Student: The target is a Roadblock/LAMTOR2 domain-containing protein from Thermotogae: MDKLNRDKLESIATKVESLGEDVGLLLRLADTNGRSYGSPLPAEIPELIIALAKSTRSRSSTTIGKDMVYALPVFIEGETLIVIIYGEVREDHSFRLIKHVLERSMV

The starting binder is a nanobody, numbered sequentially along its chain: DVQLQASGGGSVQAGGSLRLSCVASQNPSSFNYLGWYRQVPGSQRERVALIAEDIAIYAGSVEGRFTISRDNAKNSIYLQMNNLKPEDSAVYYCRAMSWNEYWGQGTQVTVSS

This is the structural model for those sequences.
């Protein structure tokens, strides 16, 4: 079973950030240990929302100041990764679209 | 290499409907996601709708009036535009996203009051 190396993770992060531009949300890639890839996080997030997303296999959320932040688990090439979403998401369709696109993207 | 051919634009009175079509040179299911964008002269292109499989999202200004869809057997992507308003007047572009992005040539929509 192939593990995602750093080069693949950085490539995935580029795709995540590009998808964010298209859906109108700021997206970043992290692993379940909270290590981020690609562009820097605009704000540090609590480890708790990543841990909750990992343990529940469901998105978790919090606020940082006035802003919503979500941790969305995605399963890519046999590994669980976390998409961090900065901004208000008004419809579940955005989460479903993001998850579908990233999980169906093949390396 | 991927080619997209957009059509279906035209002139219509406010409140009317148009259906845009975009024919791709390959099966739309081979792309990560597809979309329709629009642009008026002097402005940036803006997202109108995106679709991935059967999941669609829309710009707030068109939600409830526009529907994106596809017909993989005809290699086609559609935008059904109902209850058109003058502010919907623009050149509409279809887009397909994979490793690369691909754009159609655009089709003009003009909505008169």
């Amino acid at each position: 079973m192939d593990k995602l190396n750093r080069d693949k993770l950085e490539s995935i992060a580029t795709k995540v950030e590009s998808l964010g531009e298209d859906v109108g949300l700021l997206l970043r890639l992290a692993d379940t240990n909270g290590r981020s890839y690609g562009s820097p996080l605009p704000a540090e997030i609590p480890e708790l929302i990543i841990a909750l997303a990992k343990s529940t296999r469901s998105r978790s959320s919090t606020t940082i100041g006035k802003d919503m932040v979500y941790a969305l688990p995605v399963f890519i090439e046999g590994e669980t990764l976390i998409v961090i979403i900065y901004g208000e998401v008004r419809e579940d369709h955005s989460f479903r679209l993001i998850k579908h696109v990233l999980e169906r993207s093949m390396v | 290499d991927v080619q997209l051919q957009a059509s279906g634009g035209g002139s219509v009175q406010a409140g009317g409907s148009l259906r845009l079509s975009c024919v791709a040179s390959q099966n739309p299911s081979s792309f990560n996601y597809l979309g329709w964008y629009r642009q008026v002269p002097g402005s940036q292109r803006e997202r109108v709708a995106l679709i991935a499989e059967d999941i669609a999202i829309y710009a707030g200004s068109v939600e409830g009036r526009f529907t994106i869809s596809r017909d993989n057997a005809k290699n086609s992507i559609y935008l059904q535009m109902n209850n058109l308003k003058p502010e919907d007047s623009a050149v509409y572009y279809c887009r397909a996203m994979s490793w690369n992005e691909y754009w159609g040539q655009g089709t003009q929509v003009t909505v008169s009051s």

Tutor: Every structure and outcome here is predicted, and none is measured.

Student: True or false: giving the binder tryptophan in place of Tyr33, tyrosine in place of Arg95 and glutamine in place of Trp99 strengthens binding.

Tutor: False; predicted binding gets weaker. In CDR1, Trp33 keeps tyrosine's contacts with the target's Leu19, Asp22 and Val101. In CDR3, Tyr95 trades a salt bridge to target Asp22 for a hydrogen bond and packing, while Gln99 loses contact with target Lys15. Either loss could matter.

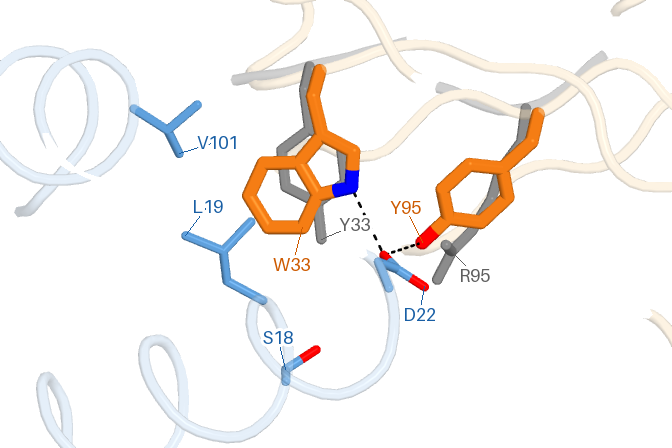
Tryptophan in place of Tyr33 and tyrosine in place of Arg95 near target Asp22, with old side chains gray, new ones orange and target residues blue. Dashes in these pictures mark polar contacts in a single prediction; a bond that most other predictions lack is treated as absent in the text.

Student: Do phenylalanine in place of Asn32 and leucine in place of both Ile55 and Ile57 make it bind better?

Tutor: No, it is predicted to bind worse. Phe32 settles against target Ser105, and Trp99 gains target Met106. In CDR2, Leu55 loses target His93 while Leu57 adds target Ser94, so extra contacts need not mean a better fit.

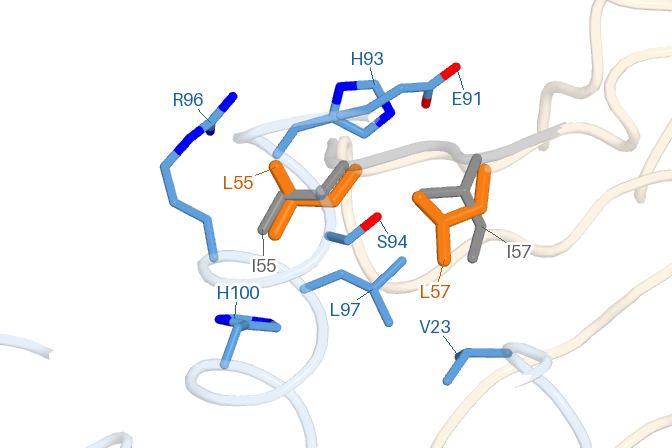
Leucine in place of Ile55 and Ile57, near target His93, Ser94 and Leu97.

Student: Are arginine in place of Tyr33, glutamine in place of Asp54 and proline in place of Ile55 likely to hurt?

Tutor: Yes, badly in the prediction, which finds no reliable binding arrangement. Tyr33 and Ile55 each rest against several target residues in the parent sequence. A charge or a backbone-constraining proline might disrupt that packing.

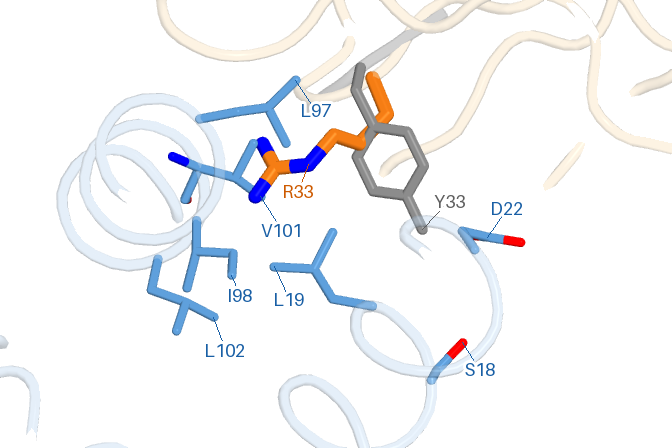
Arginine in place of Tyr33, overlaid on the parent sequence's pose near target Leu19, Asp22 and Val101.

Student: With histidine in place of Glu53, valine in place of Ile55 and leucine in place of Ile57, is the complex more or less stable?

Tutor: Far less stable, as modelled, and the binder's placement is uncertain. The original residues together cover the target's His93, Leu97 and His100, and reshaping all three may spoil that fit.

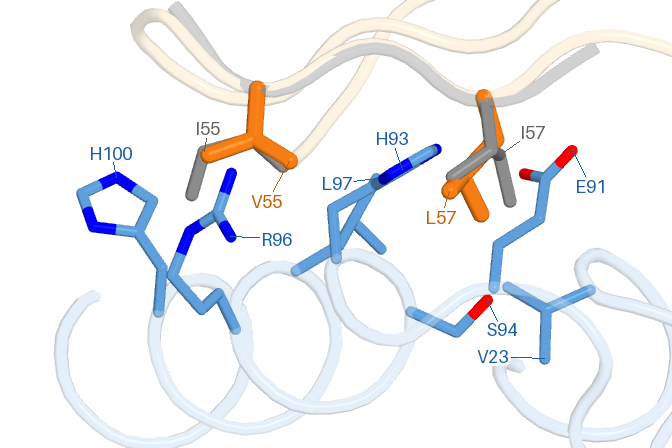
Valine in place of Ile55 and leucine in place of Ile57, near target His93, Leu97 and His100.

Student: True or false: asparagine in place of Ser29 strengthens binding.

Tutor: False; predicted binding is essentially unchanged. This CDR1 position goes from no lasting contact to a backbone hydrogen bond with target Arg104, apparently too little alone. The parent sequence stays.

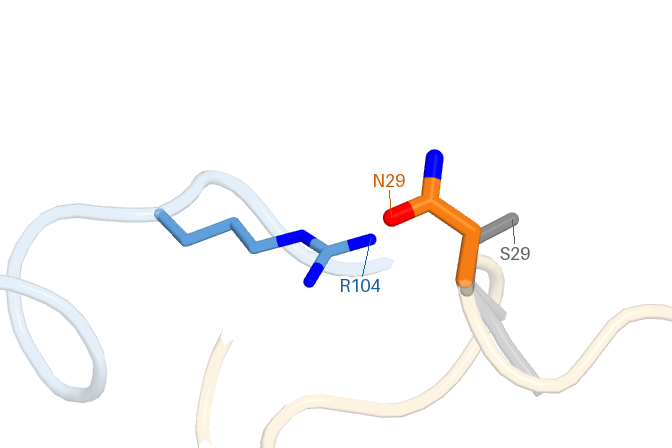
Asparagine in place of Ser29, near target Arg104.

Student: Does leucine in place of Ile57, alone, improve binding?

Tutor: No, computed binding is worse. Leucine keeps the target's Val23, His93 and Leu97 and adds Ser94, so the contacts don't explain the drop. Isoleucine's branching near the backbone may fit better.

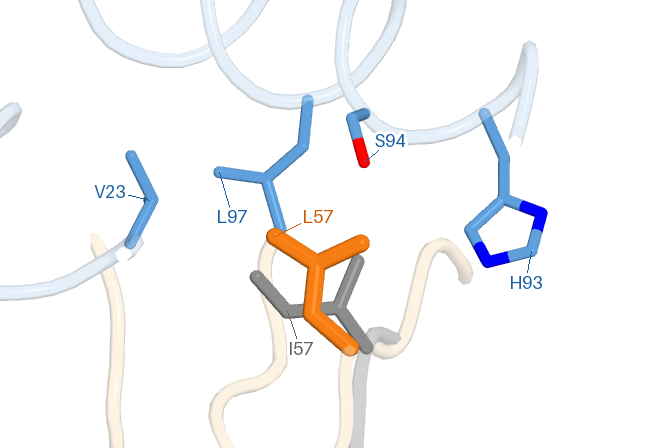
Leucine in place of Ile57, near target Val23, His93, Ser94 and Leu97.

Student: Are asparagine in place of Ser29, aspartate in place of Asn32 and glycine in place of Glu53 likely to hurt?

Tutor: No, they are predicted to help, and all three enter the parent sequence. Asn29 makes its backbone hydrogen bond to target Arg104, and Asp32 sits closer against target Ser105. Gly53 replaces glutamate's packing and hydrogen bond at target His100 with a backbone hydrogen bond. Since Asn29 alone changes little, one or both of the others probably contribute.

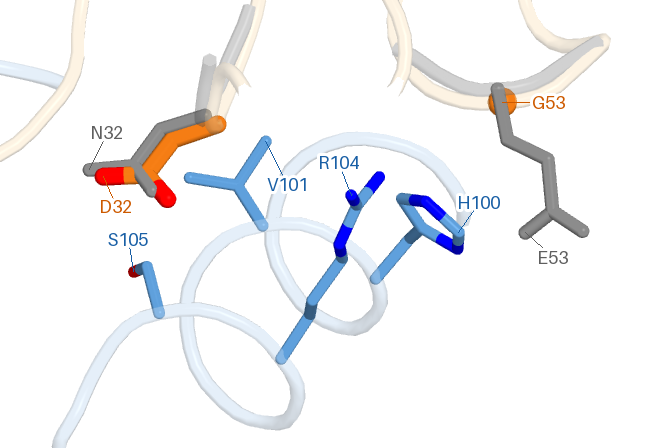
Aspartate in place of Asn32 and glycine in place of Glu53, near target His100 and Ser105.

Student: With serine in place of Asn29, phenylalanine in place of Asp32 and leucine in place of Ile55, is the complex more or less stable?

Tutor: About equally stable by prediction, so none is kept. Phe32 adds the target's Lys15 and Met106, and CDR3 gains backbone hydrogen bonds to that lysine. However, Ser29 loses target Arg104, Leu55 loses target His93 and Leu50 loses target Val23. Gains and losses may cancel.

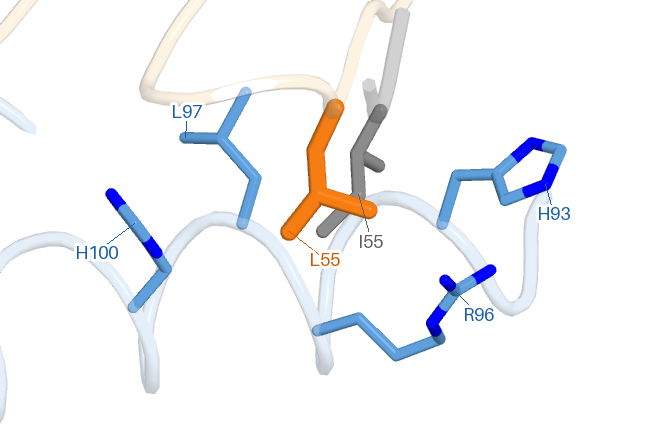
Leucine in place of Ile55, near target His93, Arg96, Leu97 and His100.

Student: True or false: lysine in place of Met97 strengthens binding.

Tutor: True, predicted binding improves, and Lys97 joins the parent sequence. Methionine at this CDR3 position has no consistent contact, while lysine grazes the target's Ser18 and Asp22. A positive charge near that aspartate plausibly helps, though no salt bridge appears.

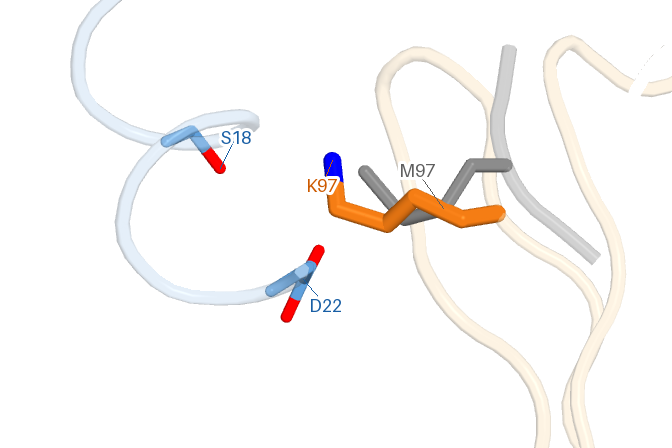
Lysine in place of Met97, near target Ser18 and Asp22.

Student: Do lysine in place of Ser30, isoleucine in place of Phe31 and glycine in place of Ala52 improve binding?

Tutor: No, modelled binding is worse. Position 30 still has no stable partner, and positions 29 and 31 both lose backbone hydrogen bonds to target Arg104. Glycine also removes the methyl group resting on target Leu97, so either loop could be responsible.

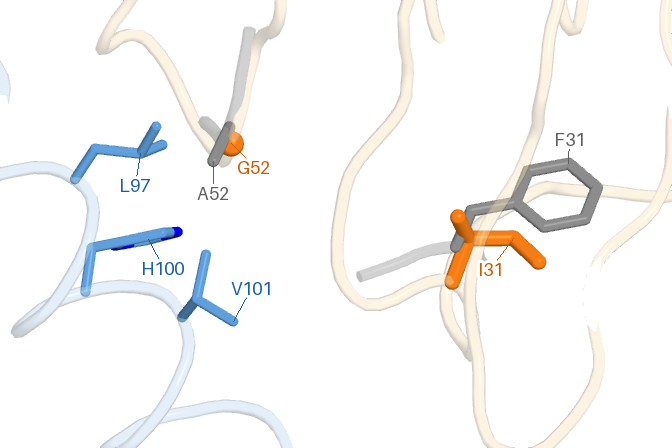
Glycine in place of Ala52 and isoleucine in place of Phe31, with target Leu97, His100 and Val101.

Student: Is glutamate in place of Leu50 likely to hurt the interaction?

Tutor: Yes, the predicted loss is large. Leu50, in CDR2, lies against the target's Asp22 and Val23, whereas glutamate only brushes its Asp22 and Leu97. The edit probably both removes hydrophobic packing and brings negative charges together.

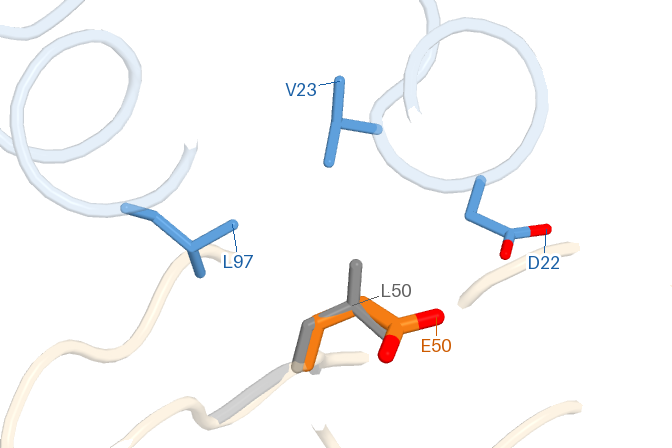
Glutamate in place of Leu50, near target Asp22, Val23 and Leu97.

Student: With glycine in place of Ala56, threonine in place of Ser98 and aspartate in place of Trp99, is the complex more or less stable?

Tutor: More stable, as computed, and this variant becomes the parent sequence. Asp99 forms a salt bridge with target Lys15, where tryptophan offers only packing. Position 56 still skims target His93, and 98 still lacks a regular contact. The charge pair is the likeliest cause, but no variant isolates it.

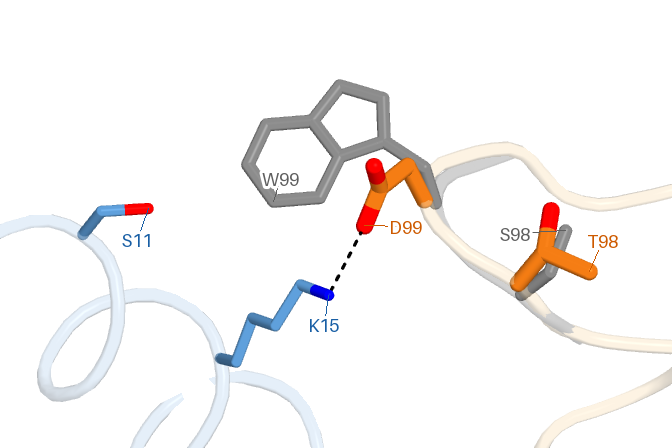
Aspartate in place of Trp99 and threonine in place of Ser98, near target Ser11 and Lys15.

Student: True or false: glutamate in place of both Phe31 and Asp32, with valine in place of Ala52, strengthens binding.

Tutor: False; predicted binding gets much weaker. Glu32 leans on target Ser105, and Val52 adds the target's His100 and Val101. But both CDR1 backbone bonds to target Arg104 disappear, as does Asp99's salt bridge. Added bulk or charge may shift the binder.

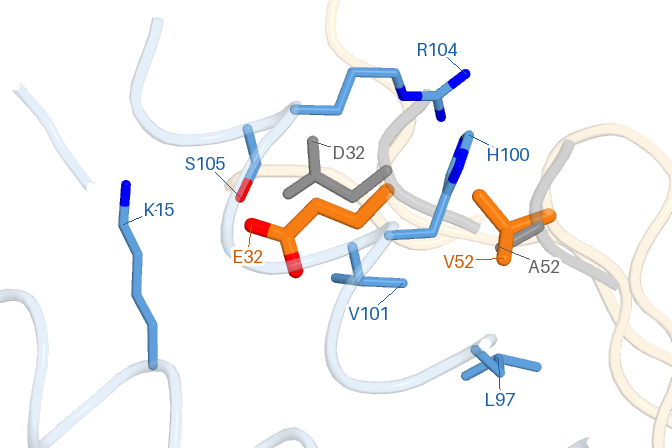
Valine in place of Ala52 and glutamate in place of Asp32, near target Leu97, Val101 and Ser105.

Student: Does aspartate in place of Leu50 make it bind better?

Tutor: No, it is expected to bind far worse. Packing against the target's Asp22 and Val23 fades, and the binder's framework Arg47 loses its hydrogen bond to the Asp22 backbone, though CDR2 gains contacts with target Glu91. As with glutamate, an acid seems ill suited here.

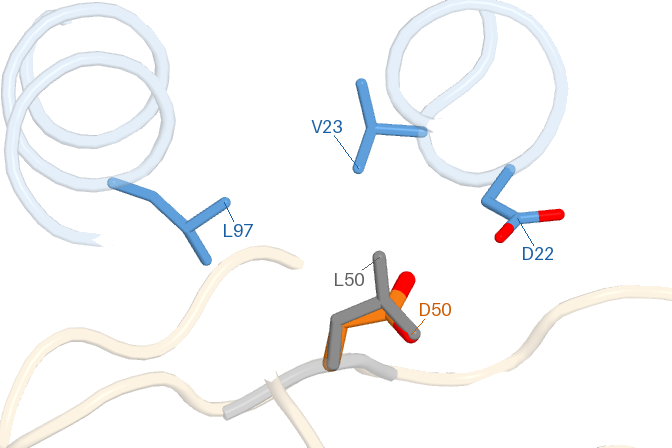
Aspartate in place of Leu50, near target Asp22, Val23 and Leu97.

Student: Are tyrosine in place of Gly53, threonine in place of Ile57 and serine in place of Tyr58 likely to hurt?

Tutor: Yes, they are predicted to hurt severely. Tyr53 lies against target His100 without glycine's backbone hydrogen bond, and the smaller, polar Thr57 loses target Val23. Position 58 only grazes target Glu91 either way, making the other two likelier causes.

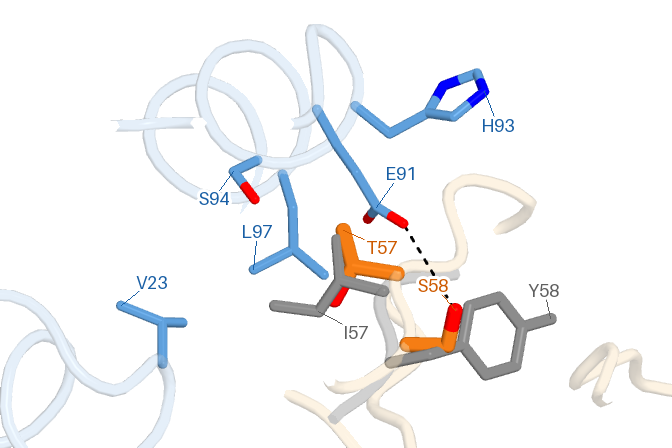
Threonine in place of Ile57 and serine in place of Tyr58, near target Val23, Glu91 and His93.

Student: With tryptophan in place of Gly53, methionine in place of Ile55 and phenylalanine in place of Tyr58, is the complex more or less stable?

Tutor: Much less stable in the model. Again a ring at 53 exchanges the backbone bond to target His100 for packing. Met55 loses target His93, and Phe58 loses a faint contact with target Glu91. Their effects cannot be separated.

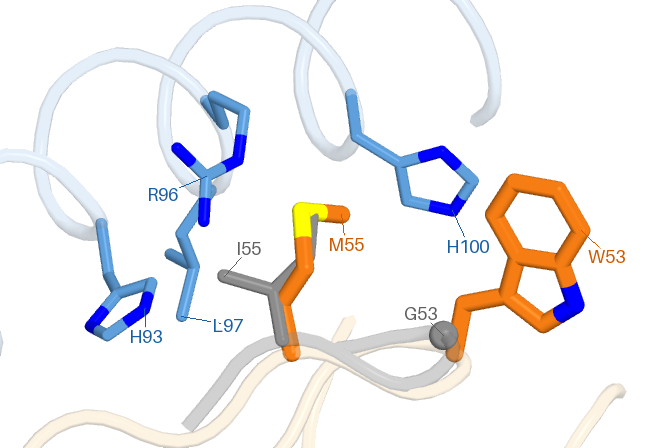
Methionine in place of Ile55 and tryptophan in place of Gly53, near target His93 and His100.

Student: True or false: lysine in place of Arg95 strengthens binding.

Tutor: False; computed binding is essentially unchanged, and arginine stays. Lysine preserves the salt bridge to target Asp22, which also gains a hydrogen bond from the binder's Tyr37. The positive charge seems to matter more than which residue carries it.

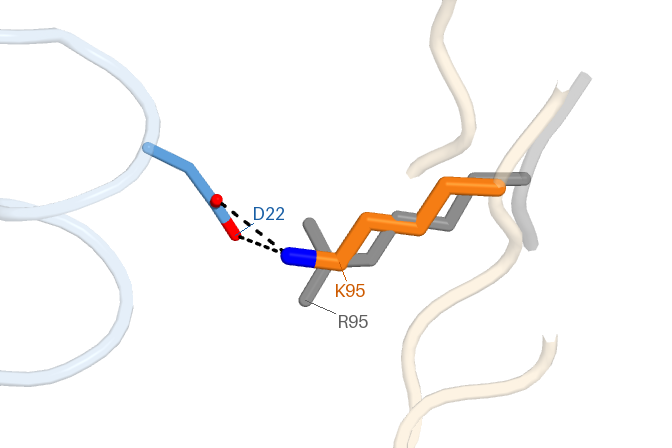
Lysine in place of Arg95, near target Asp22.

Student: Do histidine in place of Tyr33, tyrosine in place of Ile51 and proline in place of Ala52 improve binding?

Tutor: No, predicted binding is far worse, with no dependable structure to interpret. Histidine may fall short of tyrosine's hydrogen bond to target Asp22, while the other edits could distort CDR2 beside target Leu97.

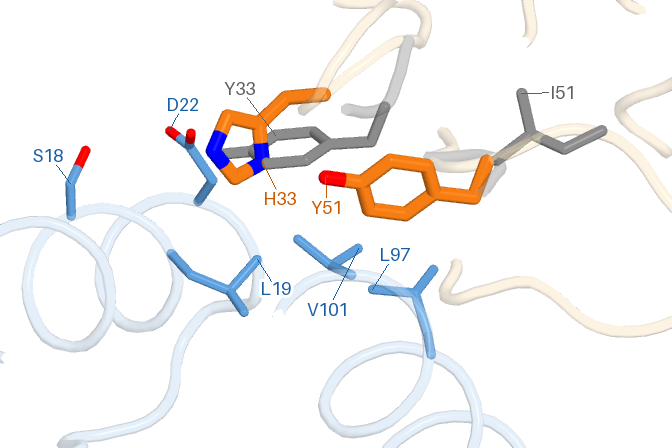
Histidine in place of Tyr33 and tyrosine in place of Ile51, overlaid on the parent sequence's pose near target Asp22 and Leu97.

Student: Which design comes out best overall?

Tutor: The one carrying Asn29, Asp32, Gly53, Gly56, Lys97, Thr98 and Asp99, predicted to bind far better than the start: DVQLQASGGGSVQAGGSLRLSCVASQNPNSFDYLGWYRQVPGSQRERVALIAGDIGIYAGSVEGRFTISRDNAKNSIYLQMNNLKPEDSAVYYCRAKTDNEYWGQGTQVTVSS

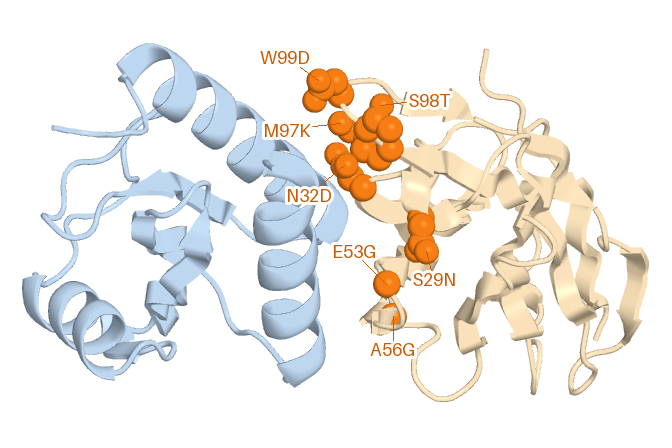
The final complex, with the target pale blue, the binder pale orange and side chains that differ from the start as orange spheres.

Student: What does this target want from a binder?

Tutor: The predictions favor surrounding the target's helical Asp22 with a hydrogen-bonding Tyr33, framework Arg47, a positive side chain at 95 and lysine at 97. Beside them, they favor hydrophobic Leu50 and strongly disfavor either acid there.

Along the target helix from His93 to Ser105, they favor small binder residues at 52 and 53, isoleucines at 55 and 57, and a CDR1 that keeps its backbone bonds to target Arg104. Aspartate at 99 appears to suit target Lys15.

They argue against even leucine at 57. Less certainly, because the evidence comes from combined edits, they also argue against aromatic rings at 53, proline at 52 or 55, and replacing Tyr33.